# Mutating a minibinder against a Weissella ADP-ribosyltransferase

The target was an ADP-ribosyltransferase from Weissella.

Target sequence: MIDSSFKKFKNPKTTTVWRGLSTDGFDAGLKGKLKVGATYIDKGYMSATFDQEIAKKYATGIVLQITLPKGKSTGAYIGNLSDWKIEKEYLIKHGSQFKVTAVDDLGDNKLVSLKYVK

Starting binder sequence: SARRKFFRAGDNLRLSLTEFLLELKKKGLSVKESKRRLKRKYKEVEREFDRAARRFLRKVSNKKEAREQIEYNRRDVGIVFQALLEEIEN

Modelled complex:
Amino acid sequence: MIDSSFKKFKNPKTTTVWRGLSTDGFDAGLKGKLKVGATYIDKGYMSATFDQEIAKKYATGIVLQITLPKGKSTGAYIGNLSDWKIEKEYLIKHGSQFKVTAVDDLGDNKLVSLKYVK
Amino acid sequence: SARRKFFRAGDNLRLSLTEFLLELKKKGLSVKESKRRLKRKYKEVEREFDRAARRFLRKVSNKKEAREQIEYNRRDVGIVFQALLEEIEN
């Protein structure tokens, strides 16, 4: 069960989380071409991990490295849900907007660094 | 690849749940009715997910690894469903 205060949680510090996804899934949220300064929006809730290696393991073209600001309500740590074991997870609010700050080639994946905008 | 197609299917399904809720909000339904419709939509999503998972399993040799990938992708979709249920209440 997600904490009832989910909407009001504010990050206690600048937080970095990672998400693996498909190239097509990423392209659907990308405004224009993939370059530094581009805008990325995911219309849904995004589950992200504090373990970069988990994100890489399940990525199918894109690894997002997401920087979330201290003091902002961008999501919350996920506690244990009744049907799910959740470790090292952060749930980012749906419709979050990000700016691409770096693009690196990892071979099988691109590492796309994102900074939260709003 | 079969793995990429499978994870794309999961991505599409989790996004479809969010889009479904956003459209429901336009209808001004009660909390009870909104939850009922979202749960029905999620049952449809689960069926589509299971079909995609079976197709994925048929195409790969390493079944143990594939089952782990299936459960990870299922979790990703299920967490989104739970978040949307909580959003309806708040």

All structures and binding outcomes described here were computed, and none was measured.

## The surfaces around the target's Ile78, Arg19 and Tyr58

The first variant carried I79Y in helix 3 of the binder, where Ile79 lay against the target's Ile78, Ile86 and Leu91. Compared with the starting design, the initial running best, it was predicted to be a poorer binder. Tyr79 still touched target Ile78 but traded the other partners for Leu81 and a hydrogen bond to Ser82, and binder Arg75 lost its salt bridge to target Glu89. The aliphatic patch probably suited a branched side chain better than a long, flat ring.

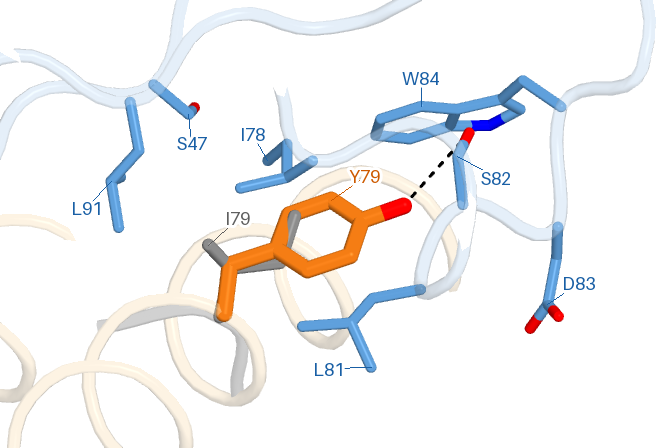
The I79Y site, with the old side chain in gray, the new one in orange, and target residues including Ile78, Leu81, Ser82 and Leu91 in blue. These views use one predicted model apiece and draw its polar contacts as dashes; only those that persist from model to model count as bonds in the text.

R14N + D76T altered helices 1 and 3. Binder Arg14 had formed a salt bridge with target Asp42 and a hydrogen bond to the backbone of target Tyr45, while binder Asp76 paired with target Arg19. Placed in the running best, the mutations shifted predicted binding unfavorably. The variant could not be positioned reliably on the target. Lost charge pairing was a plausible cause, although neither mutation could be singled out.

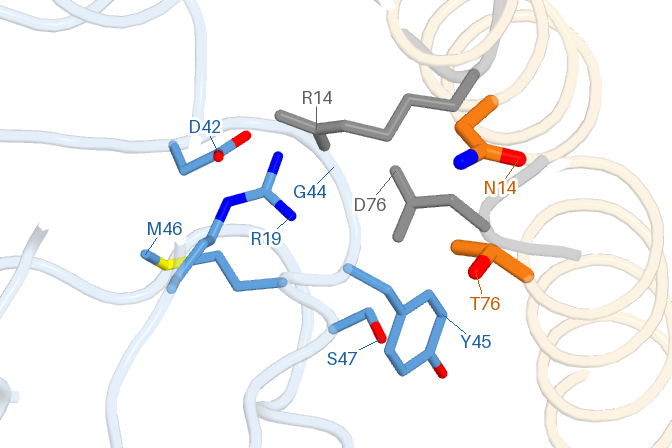
R14N + D76T, shown with target residues including Arg19, Asp42 and Tyr45.

Q69M replaced a helix 3 glutamine that rested on the target's Tyr58. Relative to the running best, modelled binding improved, and the mutation was carried forward. Met69 met the same tyrosine, so the gain probably came from the quality of the contact: a flexible, nonpolar thioether can settle against an aromatic ring without the cost of stripping water from an amide.

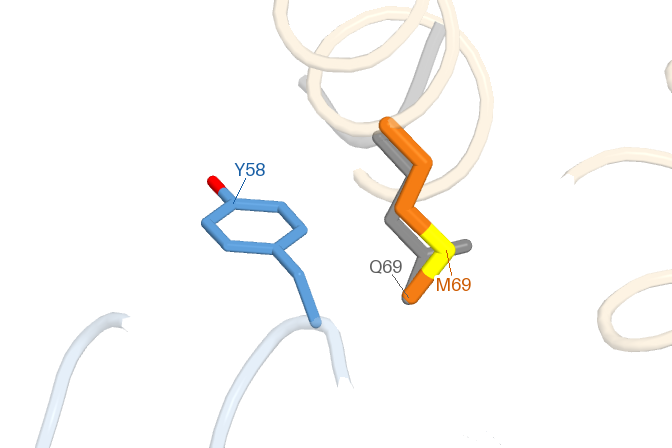
Q69M beside the target's Tyr58.

M69I then exchanged that methionine, lying on target Tyr58, for another nonpolar residue. The mutation was expected to lower affinity sharply, and Met69 stayed. Ile69 still reached the tyrosine, but binder Tyr72 parted from target Ile54 and binder Arg4 from target Thr60. Hydrophobicity alone seemed insufficient, perhaps because the shorter, β-branched side chain changed how the helices sat.

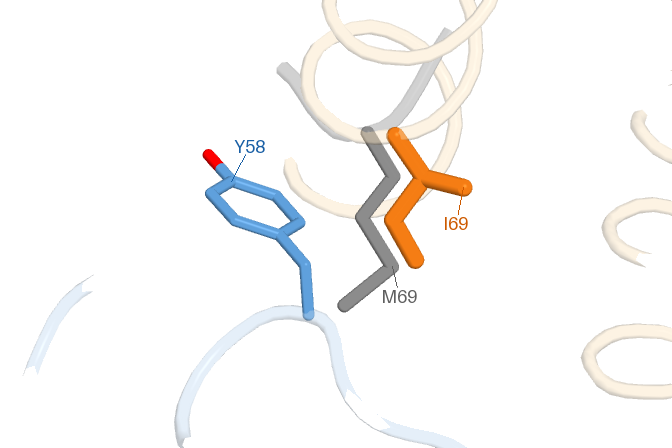
M69I beside the target's Tyr58.

## The face of helix 1

D11S removed the binder aspartate that formed a salt bridge with target Arg19. According to the prediction, this variant bound far worse than the running best. No dependable arrangement of the complex emerged, so Ser11 could not be assigned contacts. A small, neutral side chain may have been inadequate beside this polar, arginine-bearing part of the target.

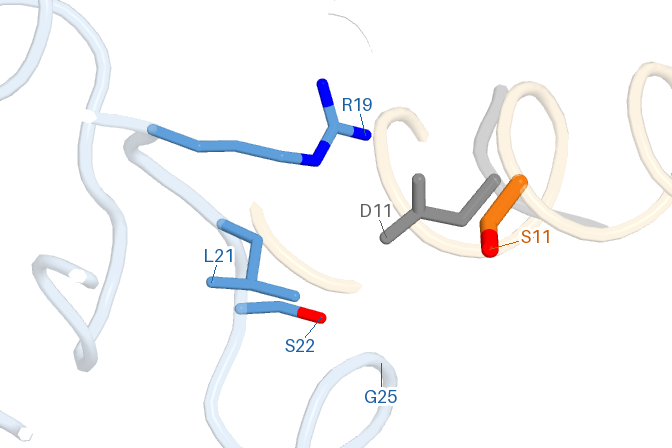
D11S with the target's Arg19, Leu21, Ser22 and Gly25.

In R3K + R14E, binder Arg3 had touched target Thr60 and bonded to the backbone of target Lys57, while binder Arg14 engaged the target's Asp42 and Tyr45, close to the like charge of its Arg19. Against the running best, the pair was predicted to make a weaker binder. Lys3 kept the old contacts and added target Tyr58, but Glu14 only grazed Tyr45, and binder Asp76 lost its salt bridge to Arg19. Placing an acid near Asp42 was the likelier cause, though it was not tested alone.

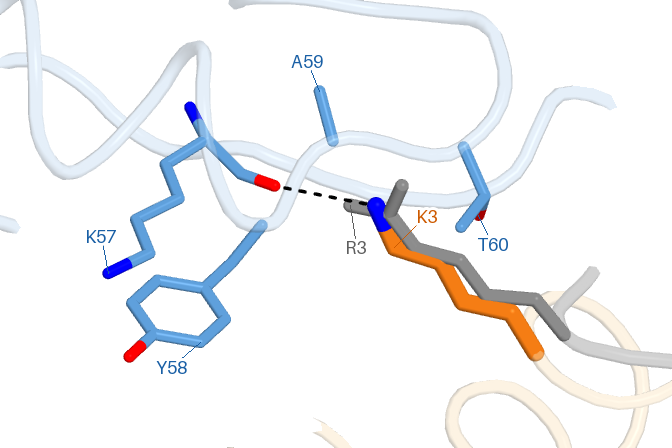
R3K with the target's Lys57, Tyr58, Ala59 and Thr60.

E19F changed a binder glutamate that only brushed target Lys43. Introduced into the running best, it moved computed binding strongly in the unfavorable direction. The variant had no trustworthy placement on the target, and the faint original contact did not explain so large a loss.

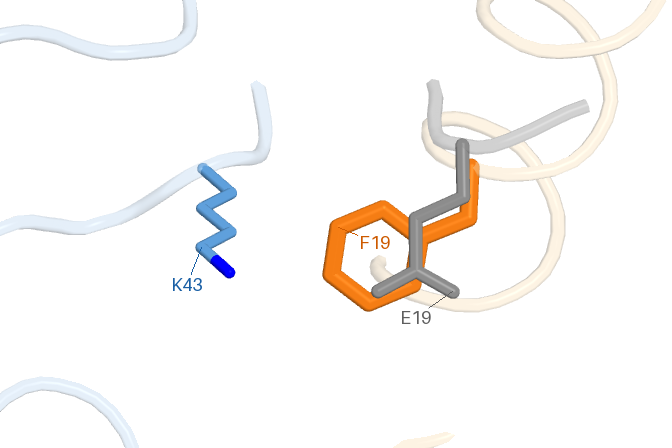
E19F near the target's Lys43.

F7E put an acid in place of binder Phe7, whose ring leaned on target Tyr58. Relative to the running best, predicted binding deteriorated greatly. Glu7 made only glancing contact with the target's Ser22, Tyr58 and Thr60, and binder Arg4 came away from Thr60. The likely penalty was a carboxylate held at the interface without a positive partner.

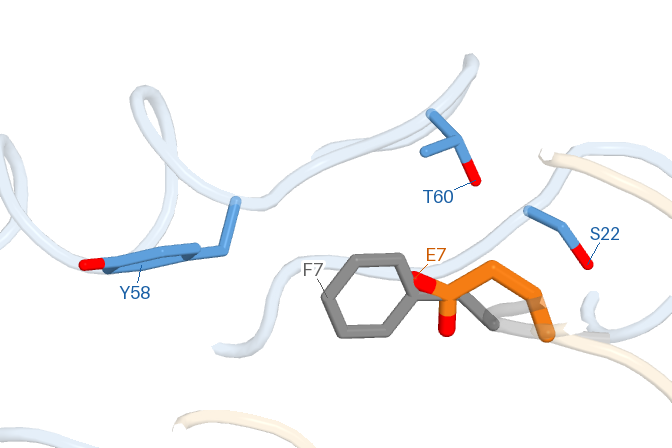
F7E among the target's Ser22, Tyr58 and Thr60.

## The middle of helix 3 and neighboring helix 1

Y72K replaced the binder tyrosine that covered the target's Ile54 and Tyr58. It was expected to reduce affinity and was not kept. Lys72 retained only Tyr58, and the salt bridges from binder Arg75 to target Glu89 and from binder Asp76 to target Arg19 disappeared. The broad ring may have both covered nonpolar surface and steadied the next turn of the helix.

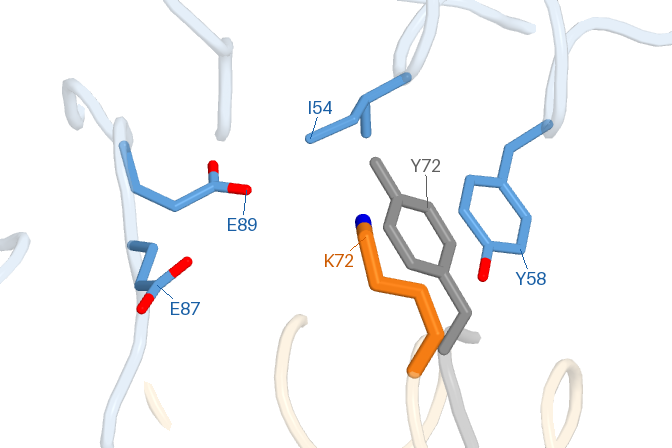
Y72K with the target's Ile54, Tyr58, Glu87 and Glu89.

D11Q + E68V neutralized binder Asp11, the partner of target Arg19, and binder Glu68, which skimmed the target's Lys57 and Tyr58. By the prediction, the variant bound much more weakly than the running best. Its position on the target was too uncertain to reveal contacts. As with D11S, losing the acid at position 11 may have mattered, but Val68, a poor helix former, could also have contributed.

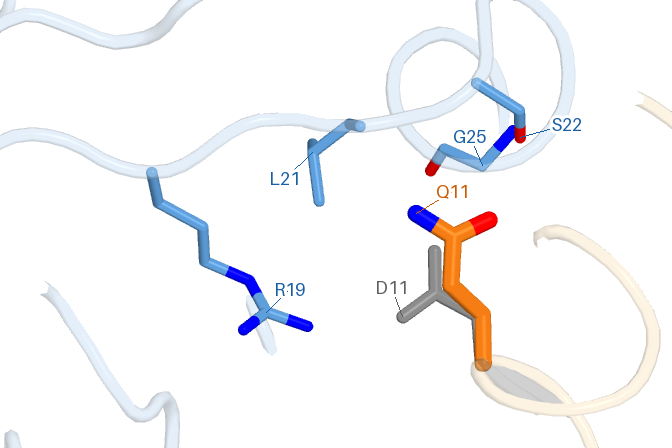
D11Q, with the variant laid onto the earlier design's pose, near the target's Arg19, Leu21, Ser22 and Gly25.

R75P substituted the binder arginine that lay along target Trp84 and paired with target Glu89. Set against the running best, it was predicted to leave a poorer binder. Pro75 touched the target's Trp84 and Lys88, and binder Asp76 gained a salt bridge to that lysine, but the Glu89 pairing was gone and binder Tyr72 left target Ile54. These losses, with proline's tendency to distort helices, probably outweighed the gains.

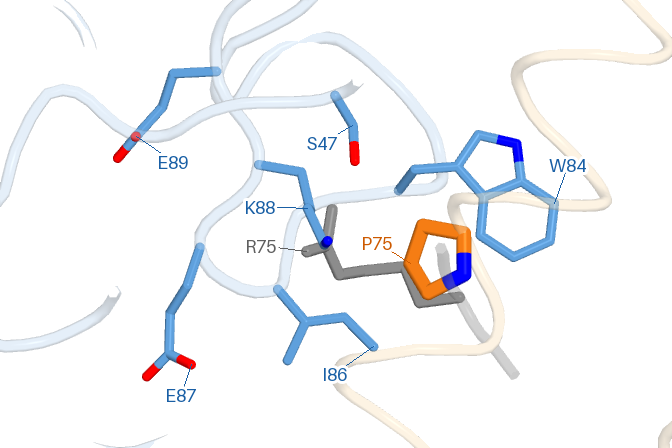
R75P with target residues including Trp84, Lys88 and Glu89.

D11E + G78Y lengthened the binder acid paired with target Arg19 and placed a ring at binder Gly78, which had scarcely reached target Trp84. Added to the running best, the mutations shifted modelled binding favorably, and both were carried forward. Glu11 gave up the salt bridge, instead touching target Leu21 and hydrogen bonding to the backbone and side chain of target Ser22. Tyr78 nestled against the target's Leu81 and Trp84 and bonded to its Ser82. Either the acid's longer reach or the newly filled space could have produced the gain, as no variant separated them.

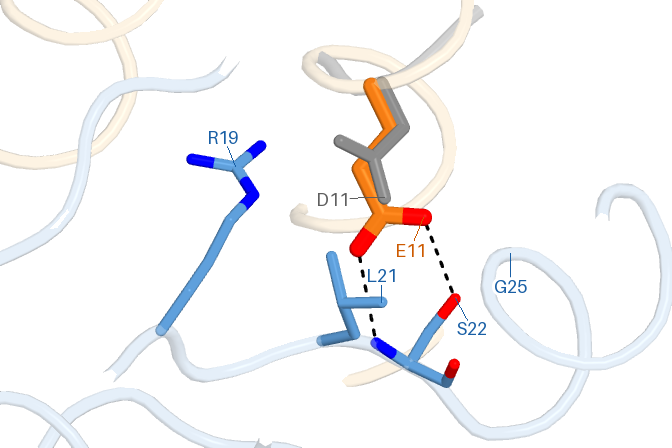
D11E with the target's Arg19, Leu21, Ser22 and Gly25.

## The rim and center of the interface

L22F enlarged a helix 1 leucine in marginal contact with target His94. Relative to the running best, predicted binding remained about the same, and Leu22 was retained. Phe22 did settle against His94, but binder Thr18 and Glu87 lost their contacts with that histidine, suggesting an exchange with little net benefit.

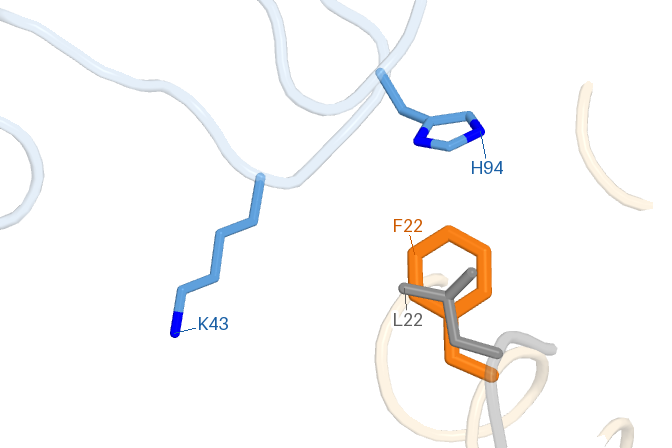
L22F near the target's Lys43 and His94.

R58K lay in helix 2, where binder Arg58 had no lasting contact with the target. The mutation was expected to leave affinity essentially intact and was not adopted. Lys58 found no partner either, and a swap that preserved charge away from the interface presumably had little to disturb.

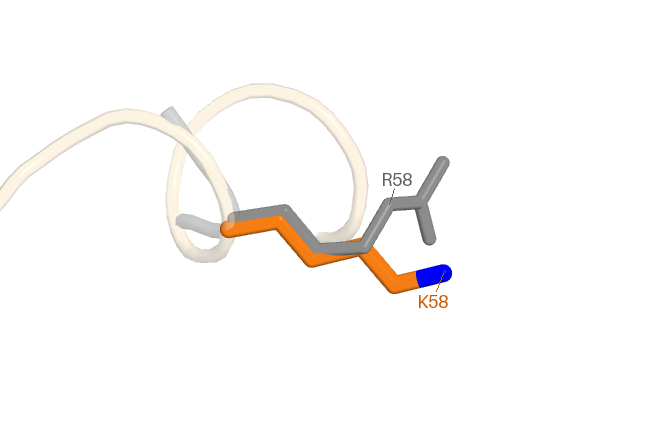
R58K, with no target residue near enough to be drawn.

D76H + I79A changed binder Asp76, paired with target Arg19, and binder Ile79, by then surrounded by the target's Ser47, Ile78, Leu81, Ile86 and Leu91. According to the prediction, this variant bound far worse than the running best. His76 touched target Ser47 and hydrogen bonded to target Glu89, while Ala79 reached only Ile78. Binder Arg14 also lost its hold on the target's Asp42 and Tyr45. An underfilled hydrophobic patch and broken charge pairs were both plausible causes, in unknown proportion.

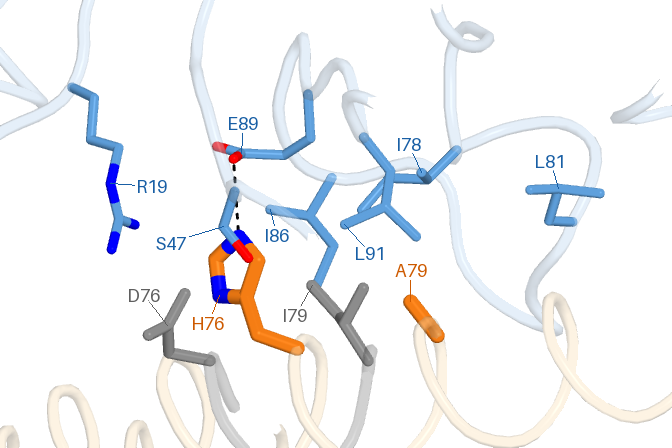
D76H + I79A with target residues including Arg19, Ser47, Ile78, Glu89 and Leu91.

F7S removed the helix 1 ring that now rested on the target's Tyr58 and Thr60. Against the running best, it was predicted to give a better binder, and it was kept. Ser7 touched Thr60 and hydrogen bonded to it. Elsewhere, binder Glu68 gained a salt bridge to target Lys57, and binder Asp76 a hydrogen bond to target Ser47. A small hydroxyl apparently suited this site, which suggested that F7E had suffered from glutamate's charge or length more than from losing the ring.

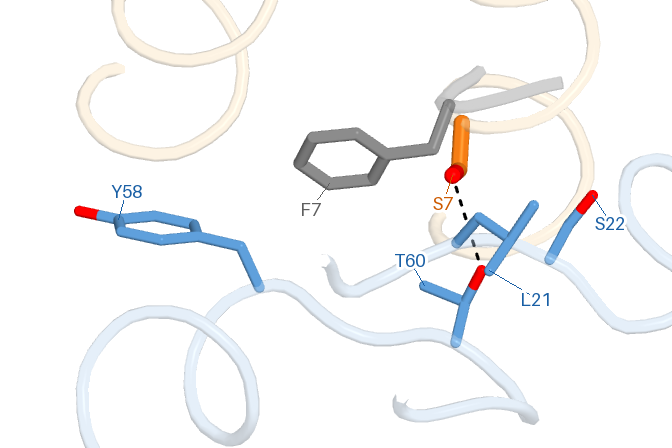
F7S with the target's Leu21, Ser22, Tyr58 and Thr60.

N73V changed a helix 3 asparagine that made no persistent contact with the target. Placed in the running best, it left computed binding roughly where it was, and Asn73 stayed. Val73 likewise did not engage the target. Binder Asp76 lost its hydrogen bond to target Ser47, which suggested that this bond contributed little.

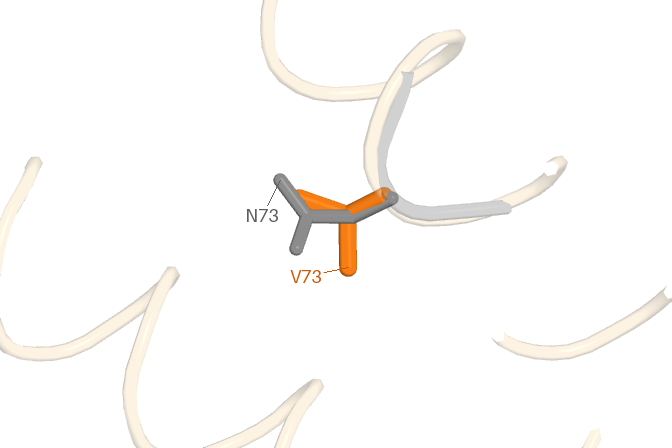
N73V, with no target residue close enough to appear.

## The whole interface

The best design overall carried F7S + D11E + Q69M + G78Y. It was predicted to bind far better than the starting design, and its interface was modelled with confidence.

Final binder sequence: SARRKFSRAGENLRLSLTEFLLELKKKGLSVKESKRRLKRKYKEVEREFDRAARRFLRKVSNKKEAREMIEYNRRDVYIVFQALLEEIEN

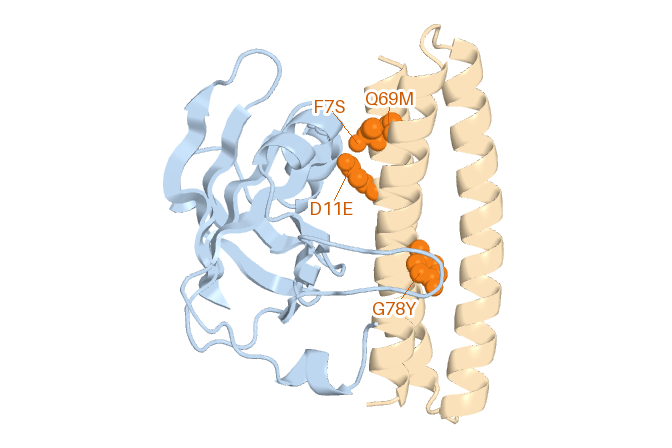
The final complex, with the target in pale blue, the binder in pale orange and the side chains that differ from the start as orange spheres.

On binder helix 3, the predictions favored nonpolar side chains of the appropriate shape: methionine at 69 and tyrosine at 72 over target Tyr58, and isoleucine at 79 in the patch around the target's Ile78 and Leu91. Between these, binder Arg75 and Asp76 complemented the target's Glu89 and Arg19. Binder Val80, Ala83, Leu84 and Glu87 gathered around target Tyr45 but were never varied.

On helix 1, the favored residues were polar: a small hydroxyl at 7 for target Thr60, an acid at 11 near the target's Arg19 and Ser22, and arginine at 14 for target Asp42. Binder Glu11 was favored jointly with Tyr78, which covered target Trp84, and the evidence for positions 14 and 76 also came only from paired mutations.

The predictions argued against an acid at binder position 7, a neutral residue at 11, phenylalanine at 19, isoleucine at 69, lysine at 72, proline at 75, and a much larger or probably a much smaller side chain at 79. The mutations tried at 22, 58 and 73, on the rim or away from the target, offered no clear predicted advantage.